# Tuning a minibinder against coenzyme PQQ synthesis protein D

The target is bacterial coenzyme PQQ synthesis protein D.

Target sequence: MEITQYLIKNDDVLFTSMGEDAVLLHVNRGDYYSLNKVGARLWILTDGSKSIADLAGLITEEFEITREAAEKDILELAEQLVSEGLVKVAESPEDDKPAEGSA

Starting minibinder: QEERYRLGIYRFSEENIPEAFEELHDLFREYKEFAKNSGGGDSREDLERIRRKLMSEFRRVFGDFFDDDDDDAFEEFFEKLLNLQ

Backbone model:
């Protein structure tokens, strides 16, 4: 996995806030996950248009962490998200879909 | 505190569902047990009542995930939840 790659959320994963943390529900499996405060922000920022490198930059703007450490931590989390079926990895931003975030 | 500054994910067990989701999870388990035992007999009124409570609680917990005018998406995910094994 490379920091130039993109994370694409699984469409069957629901998100809701729980204080500063978040909970994800994989509806097809009935599996519940929590993301801590930083993970919740990462999930919110993951809209298919940002590479892991872009996400690391945004995380360093909100949290006291170096760019290098953020990149490493995000790569580790991304591998866990993929292994749980919560995201997929892509080589380019989410393409050809209407800008659903136009709202 | 240990996860406050670390980036991490935690998977809940069936017995360790977060407090905010306990009612939803309890209703889901009740629905599944009742549907399994009833099979579509005279208990359909009770099953439909439980289903309506479950739908209401699902909307309370996850309703903000869906656009207000996208009832099809909401119902699609709710049906997926009901069809879990």
């Amino acid at each position: 996995m490379e920091i130039t790659q993109y994370l694409i959320k699984n469409d069957d994963v629901l998100f809701t806030s729980m204080g500063e943390d978040a909970v994800l529900l994989h509806v097809n499996r009935g599996d519940y996950y929590s993301l801590n405060k930083v993970g919740a922000r990462l999930w919110i920022l993951t809209d298919g248009s940002k590479s892991i490198a872009d996400l690391a930059g945004l995380i360093t703007e909100e949290f006291e962490i170096t760019r290098e450490a953020a990149e490493k931590d995000i790569l580790e989390l991304a591998e866990q998200l993929v292994s749980e079926g919560l995201v997929k990895v892509a080589e380019s931003p989410e393409d050809d879909k209407p800008a659903e975030g136009s709202a | 505190q240990e996860e406050r500054y670390r980036l991490g994910i935690y998977r809940f067990s069936e017995e360790n569902i977060p407090e905010a989701f306990e009612e939803l999870h309890d209703l889901f388990r009740e629905y599944k047990e009742f549907a399994k035992n009833s099979g579509g007999g005279d208990s359909r009124e009770d099953l439909e009542r439980i289903r309506r409570k479950l739908m209401s609680e699902f909307r309370r917990v996850f309703g903000d995930f869906f656009d207000d005018d996208d009832d099809d998406a909401f119902e699609e995910f709710f049906e997926k939840l009901l069809n879990l094994q």

Every structure and every effect on binding described here is a computational prediction, not a measurement.

## 1. What does R11->N + L24->A do to the starting design?

Result: The modelled interface deteriorates sharply, and the starting design remains the running best. R11, on the binder's strand, forms salt bridges with target D31 and E84, while binder L24 only grazes target Y32. The mutant cannot be placed reliably. Losing a positive charge between acidic residues is a plausible cause, though L24->A may contribute.

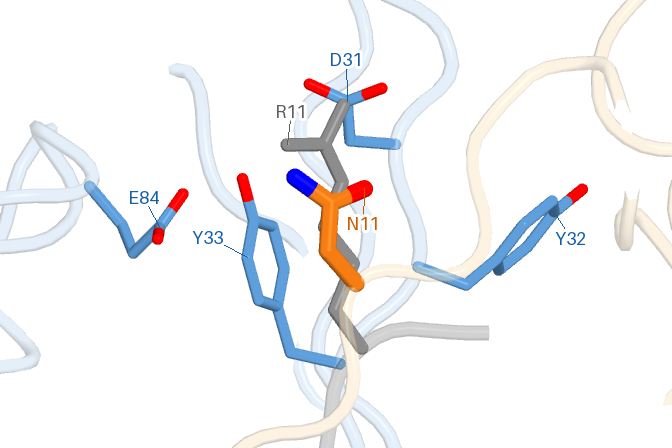
R11->N near target D31, Y32, Y33 and E84, with the old side chain gray, the new one orange and target residues blue. Here and below, any dashes link polar atoms that lie close in one sampled model; some don't hold up in repeat predictions, and the text doesn't count them.

## 2. How do the loop mutations G8->Y + P18->W fare?

Result: The modelled interface deteriorates badly, so neither is kept. Binder G8 hydrogen-bonds backbone to backbone with target N36, and binder P18 has no lasting contact. With both replaced, no convincing binding mode emerges. The large rings may crowd the interface or reshape the loops.

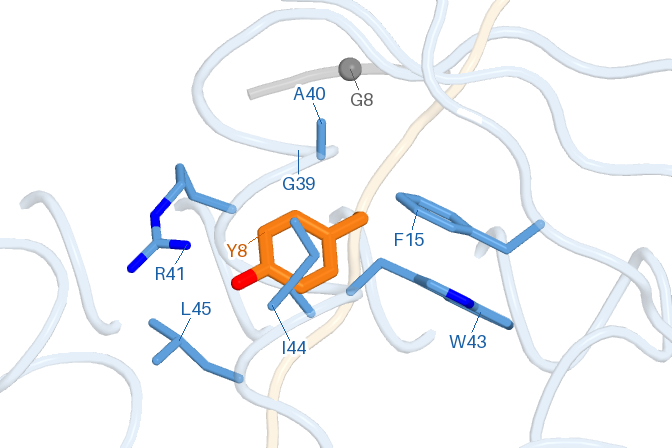
G8->Y laid onto the earlier design's pose, with target F15, G39, A40, R41, W43, I44 and L45.

## 3. What happens with R11->K + F77->M?

Result: The modelled interface improves, making this candidate the running best. Binder K11 preserves the salt bridges to target D31 and E84 and lies against D31 and Y33, despite the like charge of target R29 nearby. In the binder's third helix, M77 still meets target D12, L14 and V27 but lets go of D11. Both flexible side chains may fit more easily, though neither is tested alone.

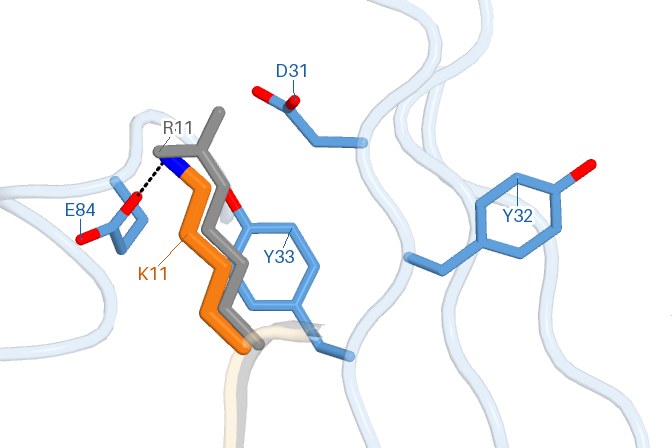
R11->K with target D31, Y32, Y33 and E84.

## 4. What about R6->K + L7->P + G8->Q + I9->L, leading into the binder's strand?

Result: The modelled interface improves, and all four mutations carry forward. Binder K6 keeps a backbone hydrogen bond to target N36, adding contact with D73 and a salt bridge to E76. Binder P7 covers target V38, D73 and L77, giving up L42 and I74, and may stiffen the loop.

Binder Q8 retains the backbone pairing with target N36 and engages it more closely. Binder L9 stays against target Y33, L35 and Q80, trading L77 for the hydrophobic L81 and L86. The credit belongs to the group.

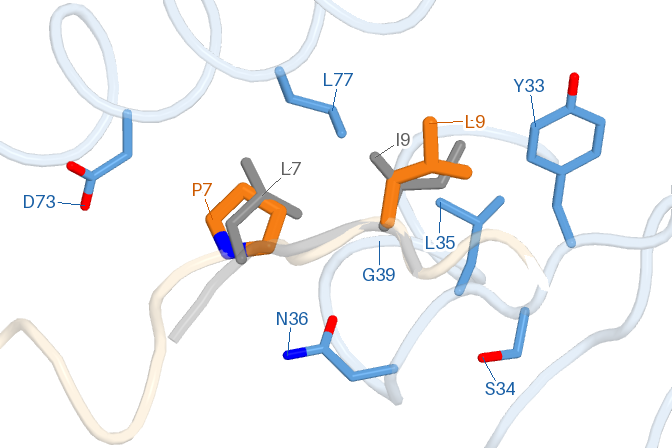
I9->L and L7->P with target Y33, S34, L35, N36, G39, D73 and L77.

## 5. Where does F28->R + L84->V lead?

Result: The modelled interface improves, and this pair joins the running best. In the binder's first helix, F28 has no stable contact, whereas R28 hydrogen-bonds to the backbone of target V27. Near the binder's end, L84 rests against target N28 and R29, while the smaller V84 only skims that loop. The new bond or the reduced bulk could be responsible.

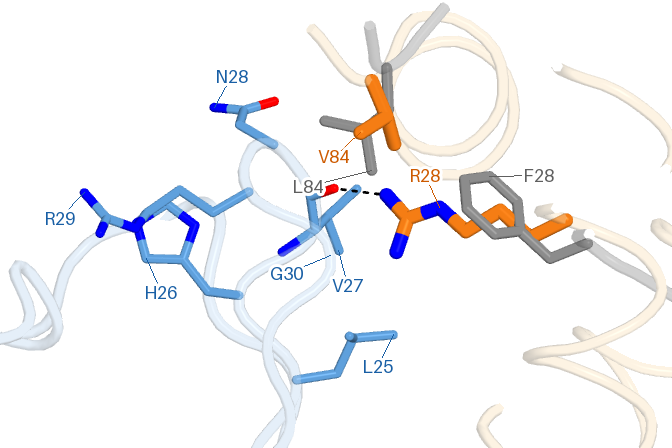
L84->V and F28->R with target L25, H26, V27, N28, R29 and G30.

## 6. How does the binder take P7->L + I17->L + L24->R + K80->I?

Result: The modelled interface deteriorates severely, and the candidate is dropped. In the running best, binder P7 sits against the target's helices, binder I17 and L24 touch target Y32, and binder K80 forms a salt bridge with target D12. The mutant has no dependable placement. Leucine at position 7 works in earlier designs, which casts more suspicion on the other three mutations.

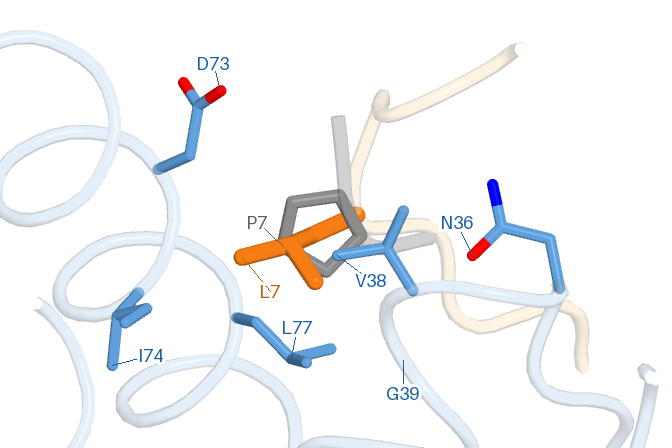
P7->L with target N36, V38, G39, D73, I74 and L77.

## 7. What comes of S13->N + H25->N?

Result: The modelled interface is essentially unchanged, and the running best stands. Binder position 13, in a loop, stays clear of the target with either residue. Binder position 25 brushes target Y32 both before and after. Such peripheral sites seem to tolerate modest polar swaps.

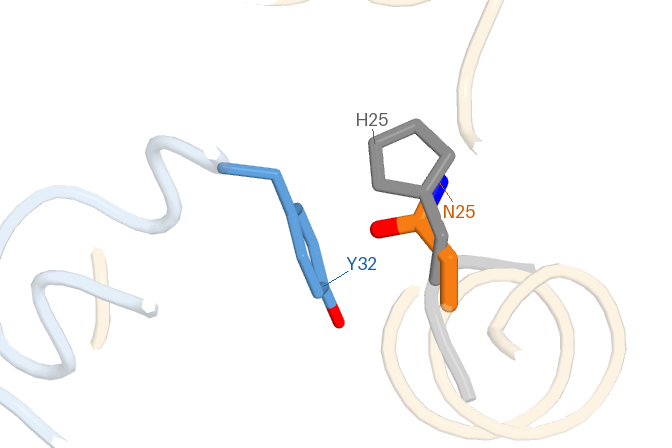
H25->N with target Y32.

## 8. What is the effect of I17->E + L24->W?

Result: The modelled interface deteriorates heavily, so both are discarded. Binder I17 leans on target Y32, but E17 loses that contact, and W24 only grazes the ring, as leucine does. Binder F21 also loses target T16 and M18. A charged residue is probably a poor substitute in this hydrophobic patch, although tryptophan's bulk may also disturb the binder's helix.

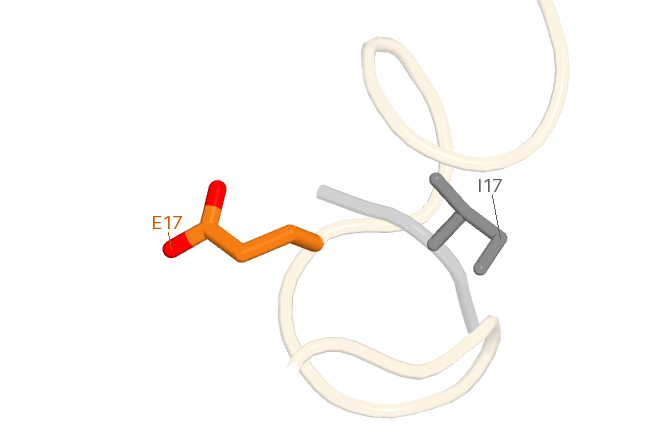
I17->E, with the old binder laid onto the new pose and no target residue close enough to draw.

## 9. How does Q8->R + K80->F play out?

Result: The modelled interface deteriorates greatly, leaving the running best in place. Binder R8 reproduces glutamine's contacts with target N36. Binder F80, however, cannot form lysine's salt bridge with target D12 and makes only glancing contacts, while binder M77 loses D12 too. The missing charge pair is the likelier cause, though it is not isolated.

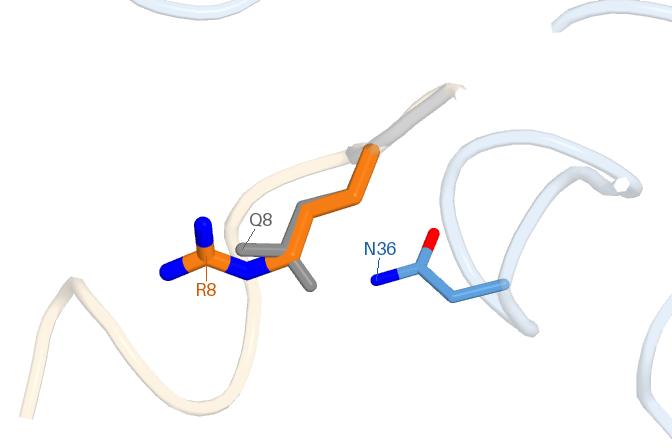
Q8->R with target N36.

## 10. What do F21->M + R28->Q do in the binder's first helix?

Result: The modelled interface improves, giving a new running best. Binder M21 keeps phenylalanine's contacts with target V23 and Y32 but drops T16 and M18, and binder A20 now meets M18. Binder Q28 gives up the hydrogen bond to target V27, so that bond appears dispensable. These contacts do not readily explain the gain.

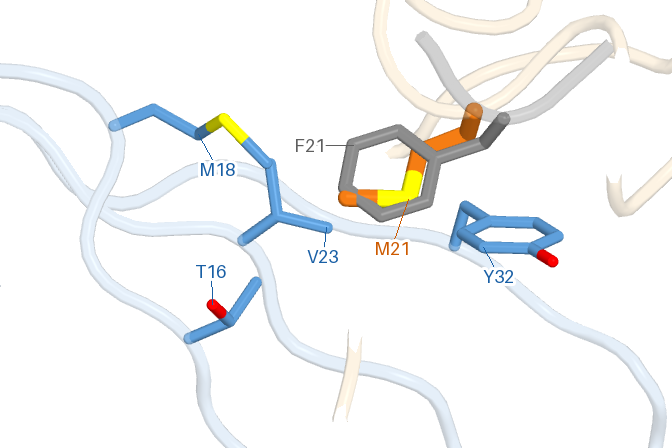
F21->M with target T16, M18, V23 and Y32.

## 11. What follows from Y10->T + S13->N?

Result: The modelled interface deteriorates, and the candidate is set aside. Binder T10 maintains the strand's backbone pairing with target S34, and binder N13 remains out of contact. Since S13->N is tolerated in candidate 7, suspicion falls on Y10->T. Tyrosine may support the binder's own structure, as its backbone bond cannot explain the difference.

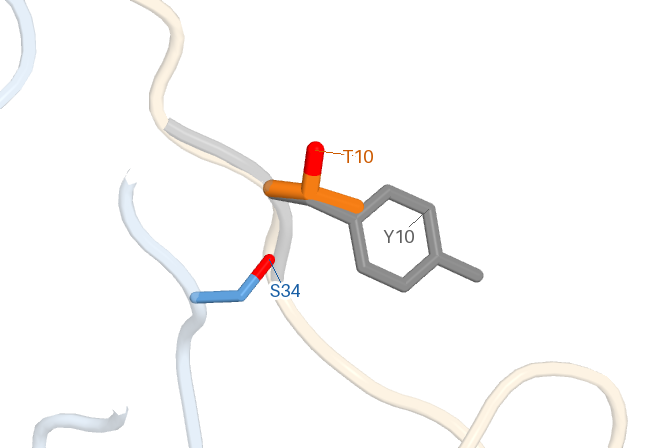
Y10->T with target S34.

## 12. How does S13->N + M21->V compare?

Result: The modelled interface holds about level, so the running best is retained. Binder N13 again makes no lasting contact. The shorter V21 reaches target Y32 but no longer V23, and binder H25 takes over from I17 against Y32. This patch seems to accept a smaller hydrophobic residue at binder position 21.

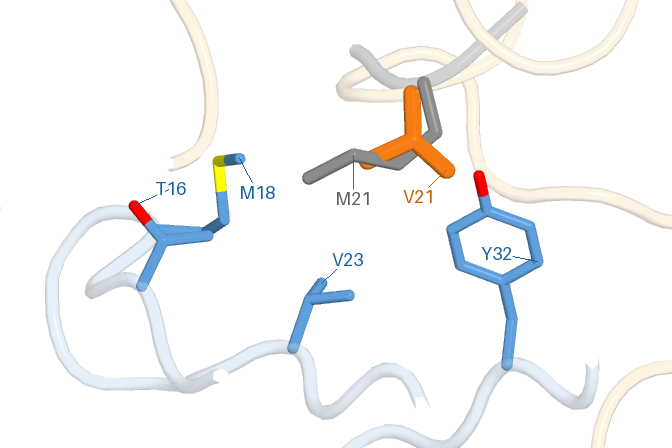
M21->V with target T16, M18, V23 and Y32.

## 13. What happens after Q28->R + K80->Q?

Result: The modelled interface deteriorates steeply, and neither mutation survives. Binder Q80 loses the salt bridge to target D12, instead touching L14 and hydrogen-bonding to the backbone of F15. The binder shifts, with its R28 meeting target V27 and its M21 leaving target V23 and Y32. Because R28 belongs to an earlier running best, the lost lysine looks like the main problem.

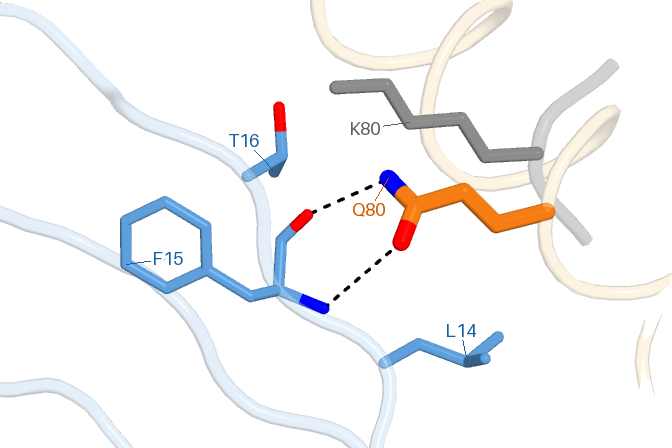
K80->Q, with the old binder laid onto the new pose, near target L14, F15 and T16.

## 14. What does Y5->R + K11->R + F65->L + F66->H bring?

Result: The modelled interface deteriorates, so the running best stays. Binder R5 gains a salt bridge to target E64 but loses tyrosine's contact with F63. Binder R11 keeps the bridges to target D31 and E84. Binder L65 retains target F15, but neither it nor H66 holds target L14 as the phenylalanines do. Thinner hydrophobic contact may outweigh the added charge pair.

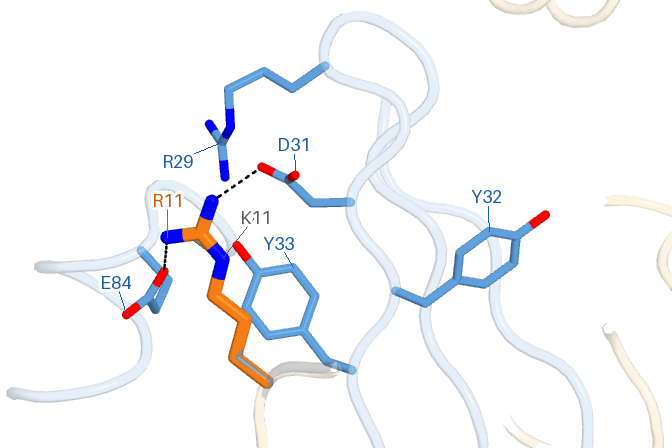
K11->R with target R29, D31, Y32, Y33 and E84.

## 15. How do the loop mutations Y5->H + I17->M turn out?

Result: The modelled interface deteriorates markedly, and both are rejected. Binder H5 keeps target F63 but loses E64, while binder M17 loses target Y32. The binder also shifts, pulling its F58 off target L14. Methionine is hydrophobic too, so isoleucine's branched shape may matter, though Y5->H could share the blame.

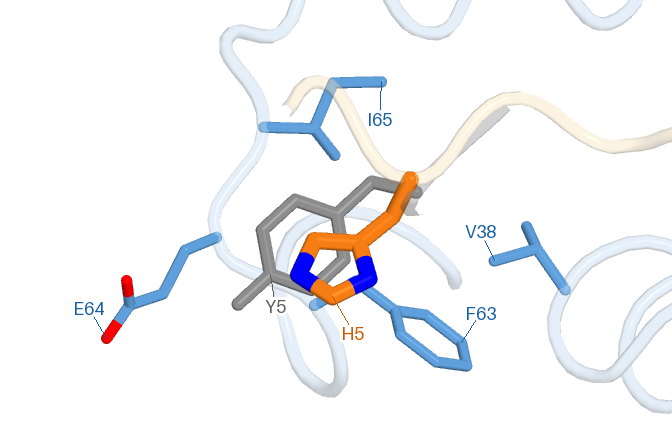
Y5->H with target V38, F63, E64 and I65.

## 16. What is the outcome of Y10->Q + L81->A?

Result: The modelled interface deteriorates by a wide margin, and the candidate goes no further. Binder Q10 still pairs with the backbone of target S34. In the binder's third helix, L81 lightly touches target L25 and V27, and A81 only V27. These small changes hardly explain the drop, but both mutations could weaken the binder's internal packing.

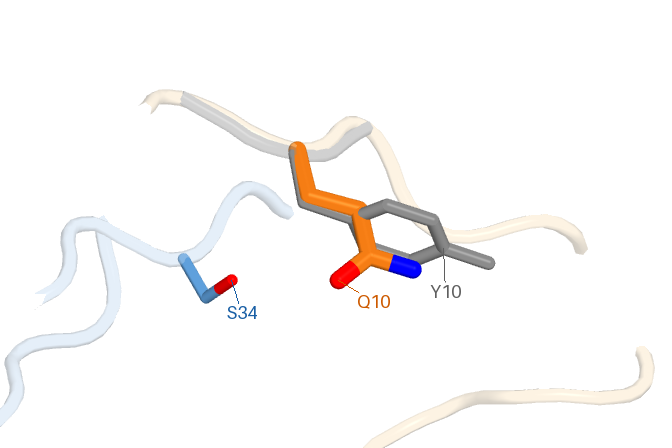
Y10->Q with target S34.

## 17. What do the aromatic swaps F12->Y + F65->H do?

Result: The modelled interface shows no clear change, and the running best is kept. Binder Y12 matches phenylalanine, bonding to the backbone of target Y32 and lying along Y32, Y33 and S34. Binder H65 keeps target L14 and exchanges packing against F15 for a hydrogen bond to its backbone. More polar rings appear acceptable at both sites.

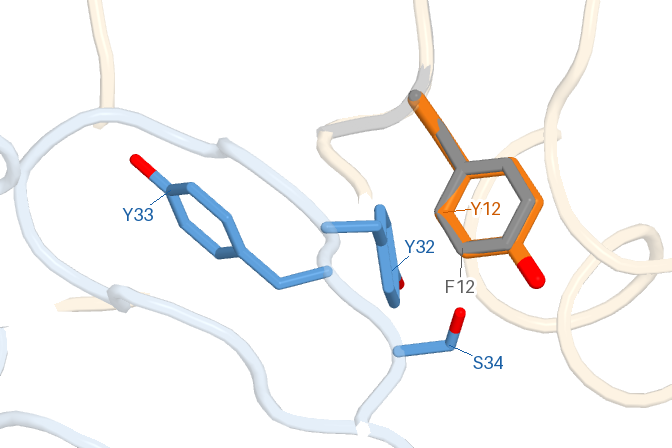
F12->Y with target Y32, Y33 and S34.

## 18. How does L9->Y + Y10->M + F66->M + V84->I perform?

Result: The modelled interface deteriorates, so none is adopted. Binder Y9 gains target L77 and a hydrogen bond to E84 but loses L35 and L86, suggesting that a ring fits this hydrophobic site less well. Binder M10 and M66 keep their contacts with target S34 and L14 respectively, while binder I84 loses target G30. Replacing Y10 may again contribute.

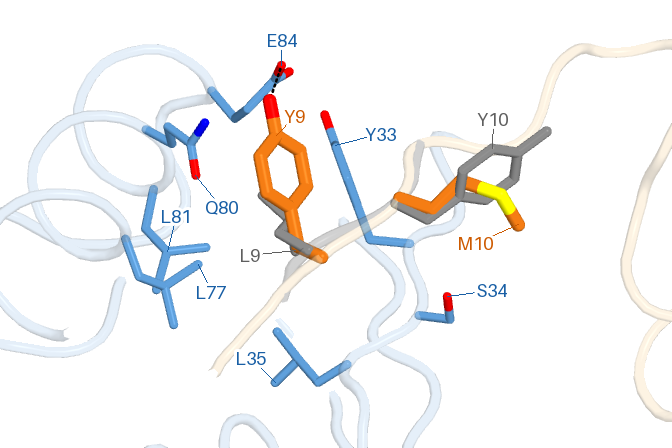
L9->Y and Y10->M with target Y33, S34, L35, L77, Q80, L81 and E84.

## What this target wants from a binder

The overall best is candidate 10, whose modelled interface is confidently placed and greatly improved over the start. It carries R6->K + L7->P + G8->Q + I9->L + R11->K + F21->M + F28->Q + F77->M + L84->V.

Final sequence: QEERYKPQLYKFSEENIPEAMEELHDLQREYKEFAKNSGGGDSREDLERIRRKLMSEFRRVFGDFFDDDDDDAFEEMFEKLLNVQ

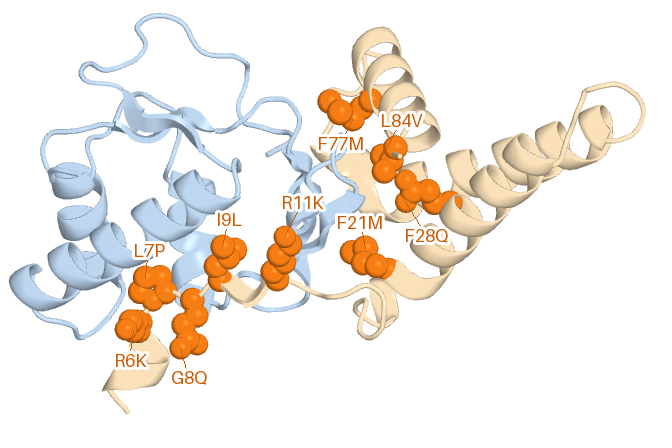
The final complex, with the target pale blue, the binder pale orange and side chains that differ from the start as orange spheres.

The predictions favor a binder whose residues 8 to 12 pair backbone to backbone with target N36, S34 and Y32. Along this stretch, they favor leucine at 9 against target L35, L81 and L86, tyrosine at 10, and an aromatic ring at 12. Just before it, binder Y5 and P7 lie against target F63 and V38 respectively.

They also favor positive charges facing the target's acidic residues: binder K6 by E76, K11 between D31 and E84, and K80 by D12. Hydrophobic side chains complete the interface, with binder I17 and M21 against target Y32, and binder F58, F62, F65, F66 and M77 around target L14.

The predictions argue against removing the charge at binder 11 or 80, thinning the cover over target L14, or replacing binder Y10, I17 or L24. These mutations always come with others, so each warning is an inference. Binder positions 13 and 25 appear more forgiving.